Tuning a minibinder against an LprI-like domain from Loktanella

Target sequence: MRFFSICAVALSGATAASAQDLVYSDQATQSCLATVTGLDRLGCVGASAGACMVDTPGGDTTVGMGGCLDRERQFWDDALNEAYAALMVIYTESDAFAASEGMNLPVQSDALRDMQRAWIGYRDARCDFERAKWGGGTGGGPATIQCLMGLTAEQTFVLRDGMDGLQ

Starting binder, 63 residues: MKDPKDMTIEELVDRFEEELERHGLNGPFGRLLVEVFAKRLARIDDPEERARALEDMLAMLDG

A model of the two together, with the target as the first chain:
């Protein structure tokens, strides 16, 4: 039910005109990820936003940077939701099996949900702190979006790594 | 202090990077801004436009 509360960030820093003008594709990020594993995946984060900033007329302005970053943030948000849903299916089945066998084990689906709920709170607070470091500077909006993108990518890797031992 | 319109591209980028460090903003987004700034400057021949580009980037740091 509560996948992510990023809807409150509904492009208040990015205009509809900016979103209409973007030259964005997930390809740079996906191509990068195909060539690395482990911690090296972190180096791929921002690759599509960076390409968008280069390819988009006005992509090097504050509005253009915010728009490009928000598009890759959405990519990672979708990836996180997909990983969460897949892992939840696995854990719900495992929990049901444990219950059917009379096992007194930790409930994996509850732990996943509780961790993700806490992570959302942390993400929001951490990026509020990042925003605050920019004071009144116009870079604060894009900086917030970059922070959200980065943390969402990191959490996606946490959940995907949790899948690796189960597939 | 050198006038921005007399600076080379490298000097302008260095000037901006120094200000990011002074503000404690040289993290991942700050590094992205340096890359974006360098690319923007490469497309500008006019020293006055380059100086304005520096001012635009510096405005992102100050409130």

The target was the lysozyme inhibitor LprI-like N-terminal domain-containing protein from Loktanella, possibly just one domain of it. Its site offered nonpolar helical residues, including Met53, Val54, Met65, Leu69 and Trp134, flanked by glycine-rich loops around Asp60 and Gly137. The binder met it with its second and third helices and one loop. All structures here were computer models, and all effects on binding were predicted from them rather than measured. Each candidate was made from, and compared with, the best design so far, called the parent.

The first candidate was L25E+L33F. The binder's Leu25 had rested against the target's Lys133 and Trp134, and Leu33 against Met65. As a pair, these mutations may well make the binder hold less tightly, according to the prediction. The complex could not be modelled reliably, so neither the new charge nor the new ring could be singled out.

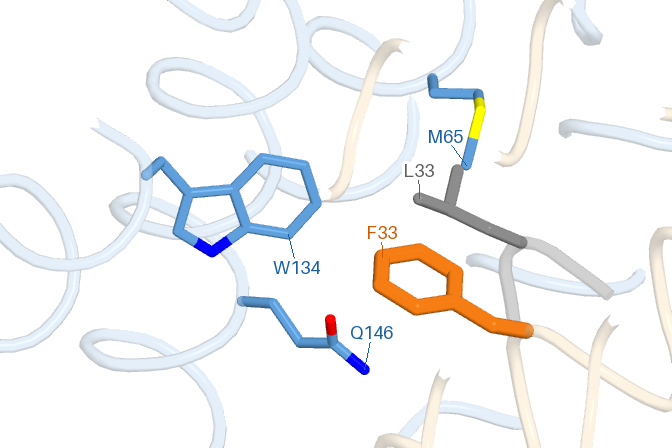
L33F near the target's Met65, Trp134 and Gln146, with the old side chain gray, the new one orange and target residues blue. Each close-up shows one of several predicted models, with close polar atoms joined by dashes; the text follows the consensus of the predictions, so the two can differ.

M60Y changed a methionine in helix 3 that touched the target's Thr62, Met65 and Gly139 and made backbone hydrogen bonds to Thr138 and Gly139. Predicted binding stayed put. Tyrosine kept those bonds, touched Thr61 and Met65, and hydrogen-bonded to the target's Asp60 backbone, while the binder's Leu33 lost Met65. Gains and losses perhaps cancelled, and the parent stayed.

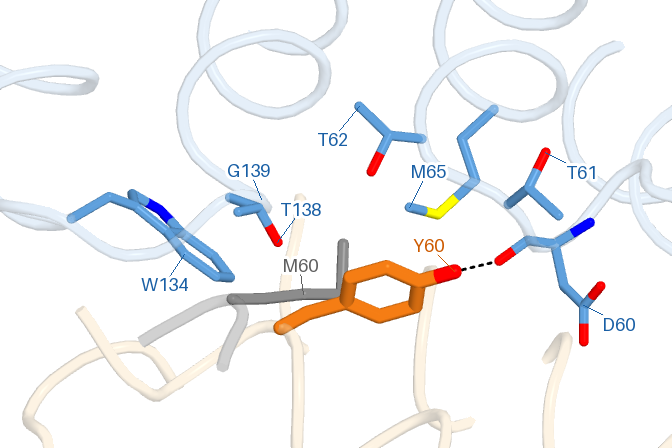
M60Y with the target's Asp60, Thr61, Met65, Thr138 and Gly139.

L61E replaced a leucine that lay against the target's Trp134. The bottom line was poorer predicted binding, with no dependable placement of the binder. A carboxylate is costly to strip of water and probably made a poor partner for the indole ring.

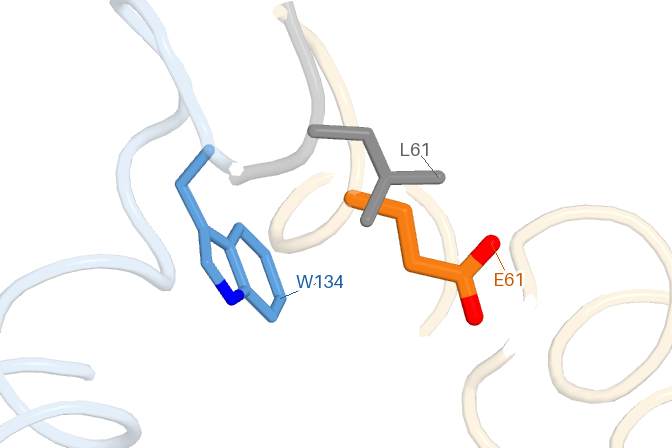
L61E beside the target's Trp134.

Next came L33F by itself, at the leucine touching the target's Met65. With this mutation, the modelled interaction was undermined. Again the binding arrangement was uncertain, though a rigid ring may simply not have fitted. L33F could thus have accounted for the first result, leaving the effect of L25E unknown.

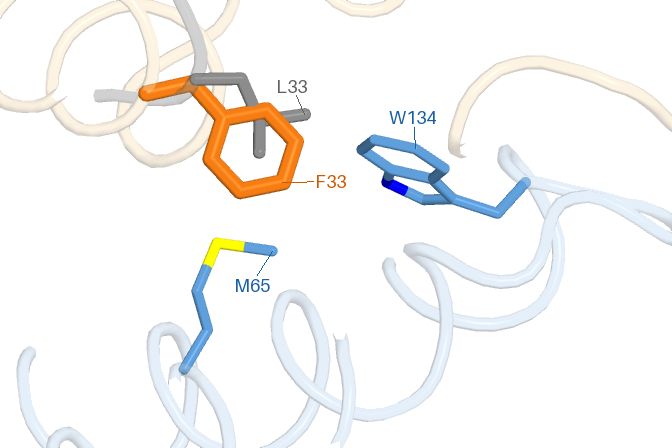
L33F with the target's Met65 and Trp134.

L32M altered a helix 2 leucine that only grazed the target's Met53 and Leu69. The thing to know is that it strengthened the predicted interaction. Methionine settled against both residues, although the binder's Arg40 lost contact with the target's Asp60. The longer, unbranched chain probably reached surface that leucine could not. This candidate became the parent.

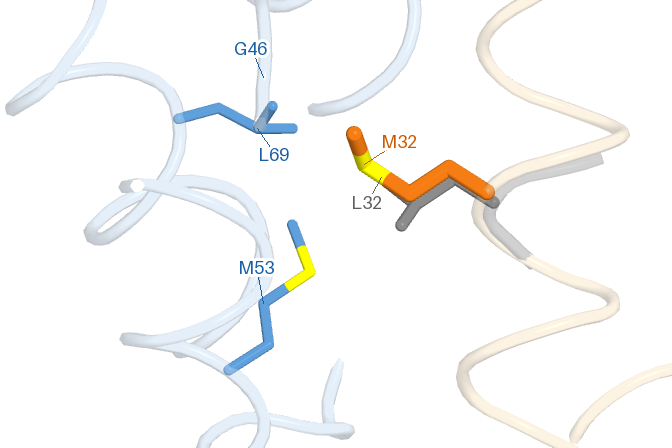
L32M among the target's Gly46, Met53 and Leu69.

L25D+D62Q changed the loop leucine on the target's Lys133 and Trp134, along with an aspartate skimming Gly136 and Gly137. This variant was predicted to bind less tightly than the parent. Asp25 kept only Trp134, and Gln62 remained peripheral. The binder's Arg43 gained contacts with Val54 and Asp55, but its Phe29 lost Met65 and Leu69, and its Leu33 lost Trp134. Weaker nonpolar packing was a plausible cause, though neither mutation was tested alone.

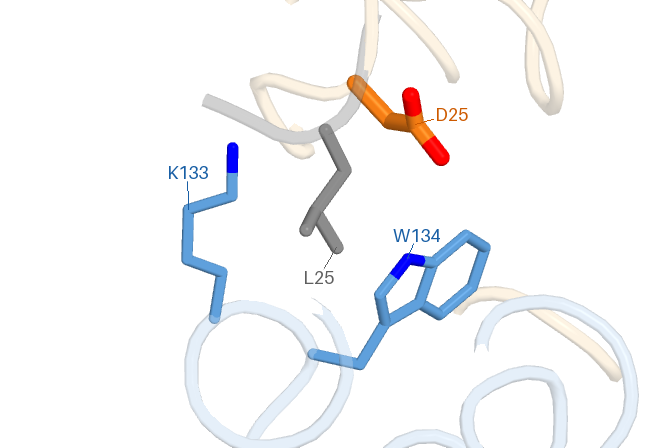
L25D next to the target's Lys133 and Trp134.

L33M revisited Leu33, which in this parent touched the target's Met65 and Trp134. Predicted binding went up sharply. Methionine kept the same partners, and the differences appeared elsewhere. The binder's Val36 traded the target's Asp60 for Val54, its Arg40 gained hydrogen bonds to the Met53 and Val54 backbone, and its Met60 lost Gly139. A flexible chain may have let helix 2 seat better than either branched leucine or bulky phenylalanine allowed. L33M was carried forward.

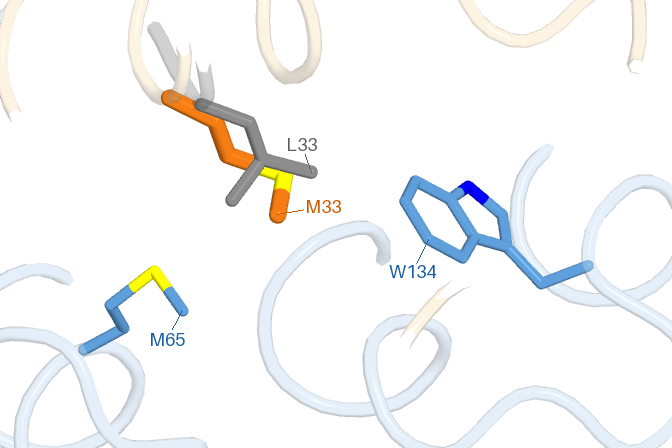
L33M with the target's Met65 and Trp134.

R40F replaced an arginine that hydrogen-bonded to the target's backbone at Met53, Val54 and Thr56, leaned on Val54 and formed a salt bridge with Asp60. The upshot was poorer predicted binding. Phenylalanine touched Val54 and Asp60 but could supply neither hydrogen bonds nor charge, which likely explained the drop. The binder's Val36 also lost Val54, and its Arg43 lost a salt bridge to Asp55.

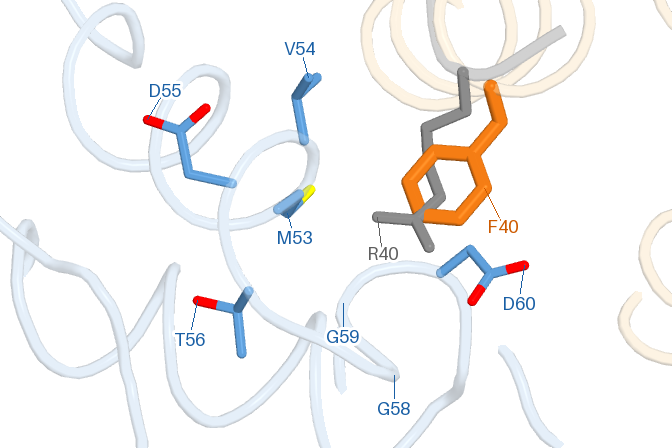
R40F with the target's Met53, Val54, Thr56 and Asp60.

V36I added a carbon to the valine lying against the target's Met53 and Val54. The computed interaction suffered as a result. Isoleucine touched Gly50 and Met53 instead, and the binder's Arg40 lost its hold on Val54 and the Met53 backbone. Even that little extra bulk seemed to displace the arginine one helical turn away.

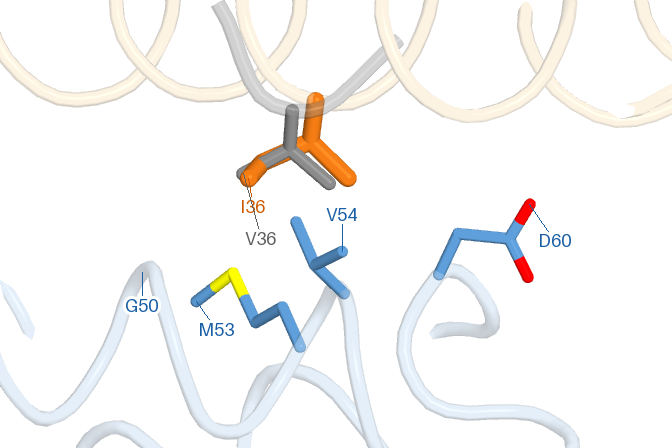
V36I near the target's Gly50, Met53 and Val54.

P28T swapped a proline that brushed the target's Gln146. It left the predicted interaction alone. Threonine made fuller contact with Gln146, apparently to little benefit, and was not kept.

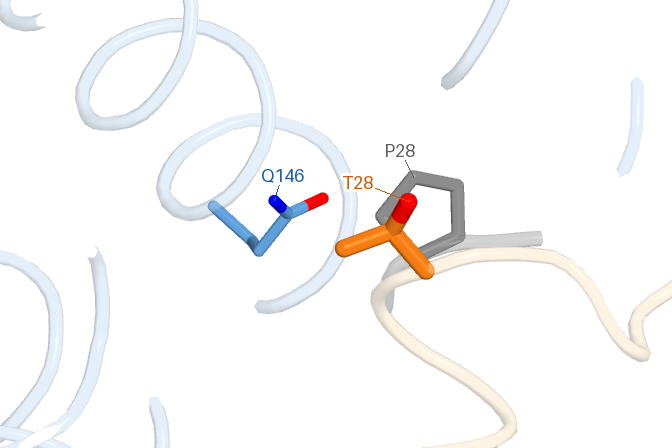
P28T beside the target's Gln146.

M60S shortened the methionine then resting on the target's Thr61 and Met65 and backbone-bonded to Thr138 and Gly139. Taken alone, it was predicted to bind far less tightly than the parent. Serine kept the backbone bonds but lost the side-chain packing. The binder's Val36 also left Val54, and its Arg40 lost hydrogen bonds to Met53 and Val54. Since tyrosine had been tolerated, this position probably needed a sizeable side chain against Met65.

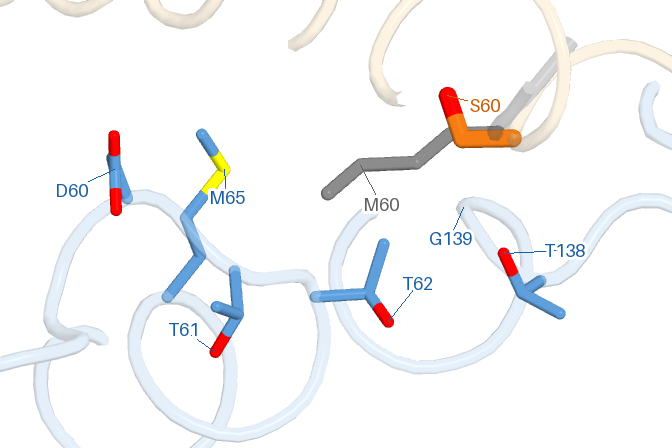
M60S with the target's Thr61, Met65, Thr138 and Gly139.

M60L+L61M exchanged that same methionine and the neighbouring leucine on the target's Trp134. Predicted binding held steady. Leu60 touched Met65 and Gly139 with its backbone bonds intact, and the binder's Met61 still met Trp134. Similar greasy side chains seemingly did similar jobs, and the parent remained.

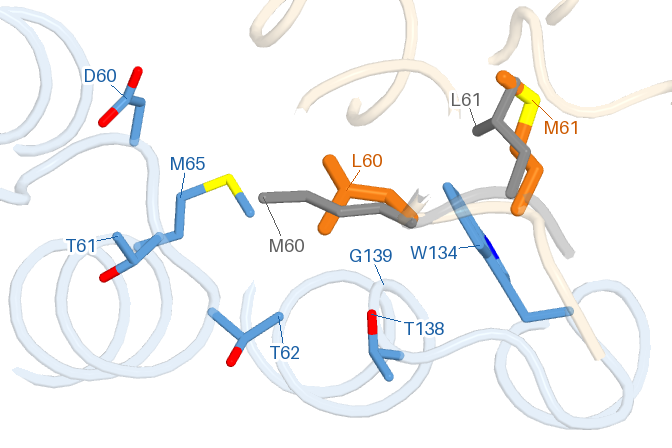
M60L+L61M with the target's Met65, Trp134, Thr138 and Gly139.

A53K+L61M combined a mutation at an alanine with no lasting target contact and one at the leucine on Trp134. The verdict was improved predicted binding. The binder's Lys53 reached the target's Asp60 and formed a salt bridge, while Met61 retained Trp134. The new charge pair was the likelier source of the gain, but A53K was never tested alone. Both mutations entered the parent.

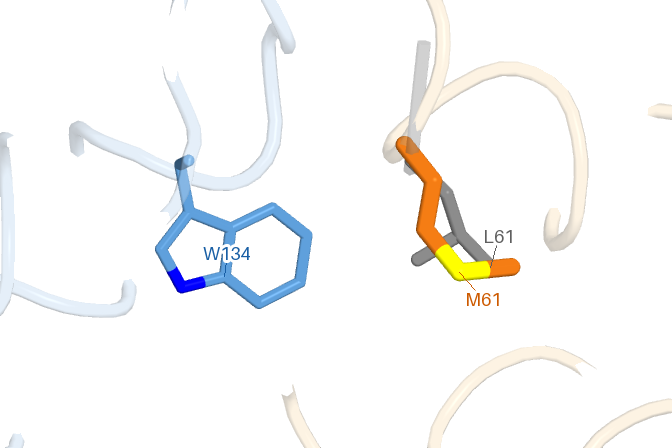
L61M beside the target's Trp134.

R31K changed an arginine with no persistent partner on the target. The modelled interaction was undisturbed. Lysine kept the charge and likewise found no partner, so there was probably little to gain or lose. The parent was retained.

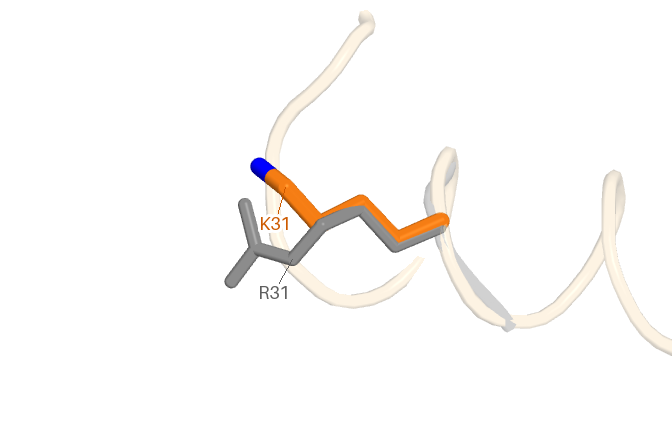
R31K, with no target residue near enough to draw.

P28N returned to the proline at the fringe of the target's Gln146. It made no real difference to the predicted interaction and was not adopted. Asparagine only brushed Gln146 too, suggesting, as threonine had, a permissive position.

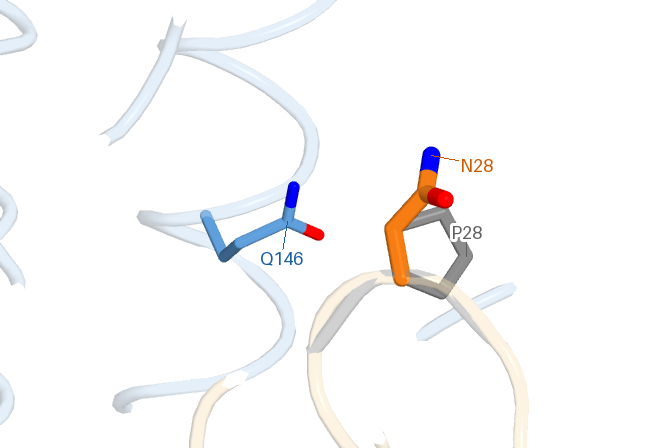
P28N beside the target's Gln146.

R43K replaced an arginine that hydrogen-bonded to the target's Val54 backbone and formed a salt bridge with Asp55. By prediction, this variant may well bind as tightly as the parent, which stayed in place. Lysine made only glancing contact with both residues, so the arginine's bonds apparently contributed little.

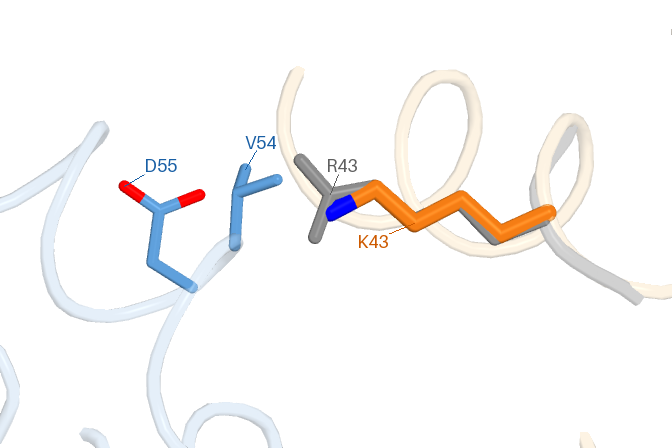
R43K with the target's Val54 and Asp55.

M32F+M61F put rings in place of the binder's Met32, which touched the target's Gly46, Met53 and Leu69, and its Met61, which touched Trp134. Predicted binding fell steeply. Phe32 added Ala49 and Gly50, and Phe61 kept Trp134. The binder's Arg43 and Met60 gained some packing, but its Phe29 lost Met65 and Leu69, and its Val36 lost Val54. One or both rings may have propped the surfaces apart.

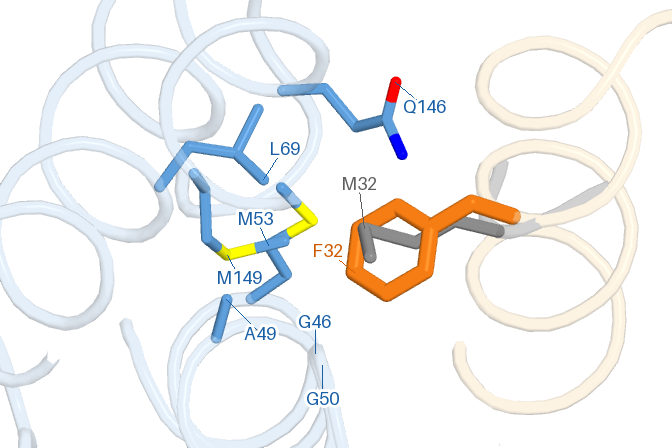
M32F among the target's Gly46, Ala49, Gly50, Met53 and Leu69.

R40Q put a neutral amide in place of the arginine bonded to the target's Asp60 and its Met53, Val54 and Thr56 backbone. The result was poorer predicted binding. Glutamine kept the Met53 hydrogen bond and touched Asp60, and the binder's Arg43 gained packing against Val54, but the salt bridge and the other hydrogen bonds vanished. Together with R40F, this suggested a need for arginine's reach, charge and hydrogen-bond donors.

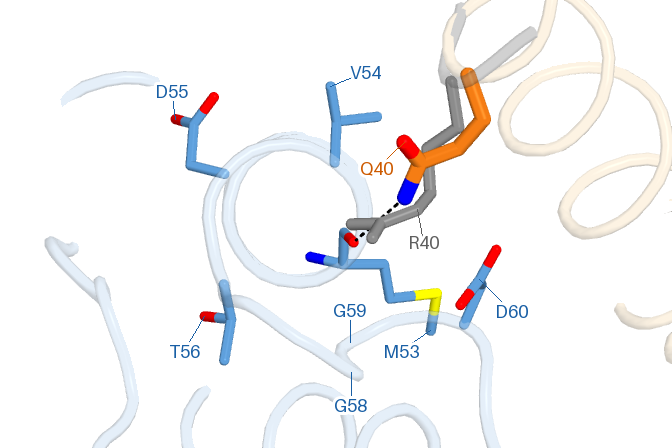
R40Q with the target's Met53, Val54, Thr56 and Asp60.

The best design overall carried L32M+L33M+A53K+L61M. It was predicted to bind far better than the starting binder, through a confidently modelled interface.

Final binder: MKDPKDMTIEELVDRFEEELERHGLNGPFGRMMVEVFAKRLARIDDPEERARKLEDMLAMMDG

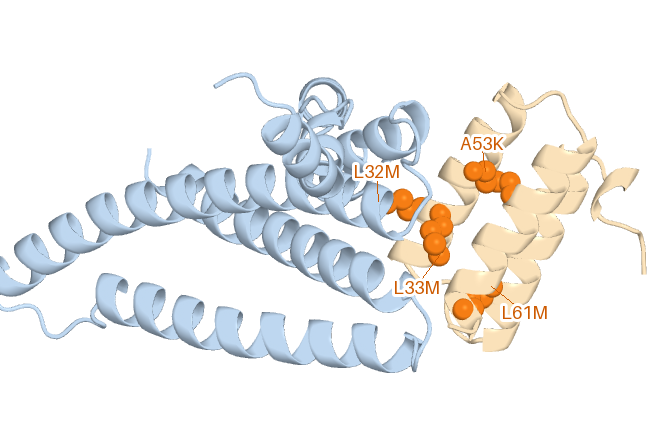
The whole final complex, with the target pale blue, the binder pale orange and side chains that differ from the start as orange spheres.

The predictions favored a close-fitting nonpolar core. The binder's Phe29, never mutated, spanned the target's Met65, Leu69, Trp134, Pro142, Ala143 and Gln146. Flexible methionines suited binder position 32, against Met53 and Leu69, and position 33, against Met65 and Trp134, while compact valine suited position 36. Position 60 did best with a sizeable side chain on Met65, and leucine at 25 and leucine or methionine at 61 covered Trp134.

On the polar side, the models favored arginine at binder position 40, engaging the target's backbone and Asp60, and probably lysine at 53 facing the same aspartate. Positions 28, 31 and 43 tolerated the substitutions tried. The predictions argued against phenylalanine at 33, isoleucine at 36, phenylalanine or glutamine at 40, serine at 60 and glutamate at 61. Acids at 25 and rings at 32 and 61 also looked unfavorable, though they were seen only in paired mutations.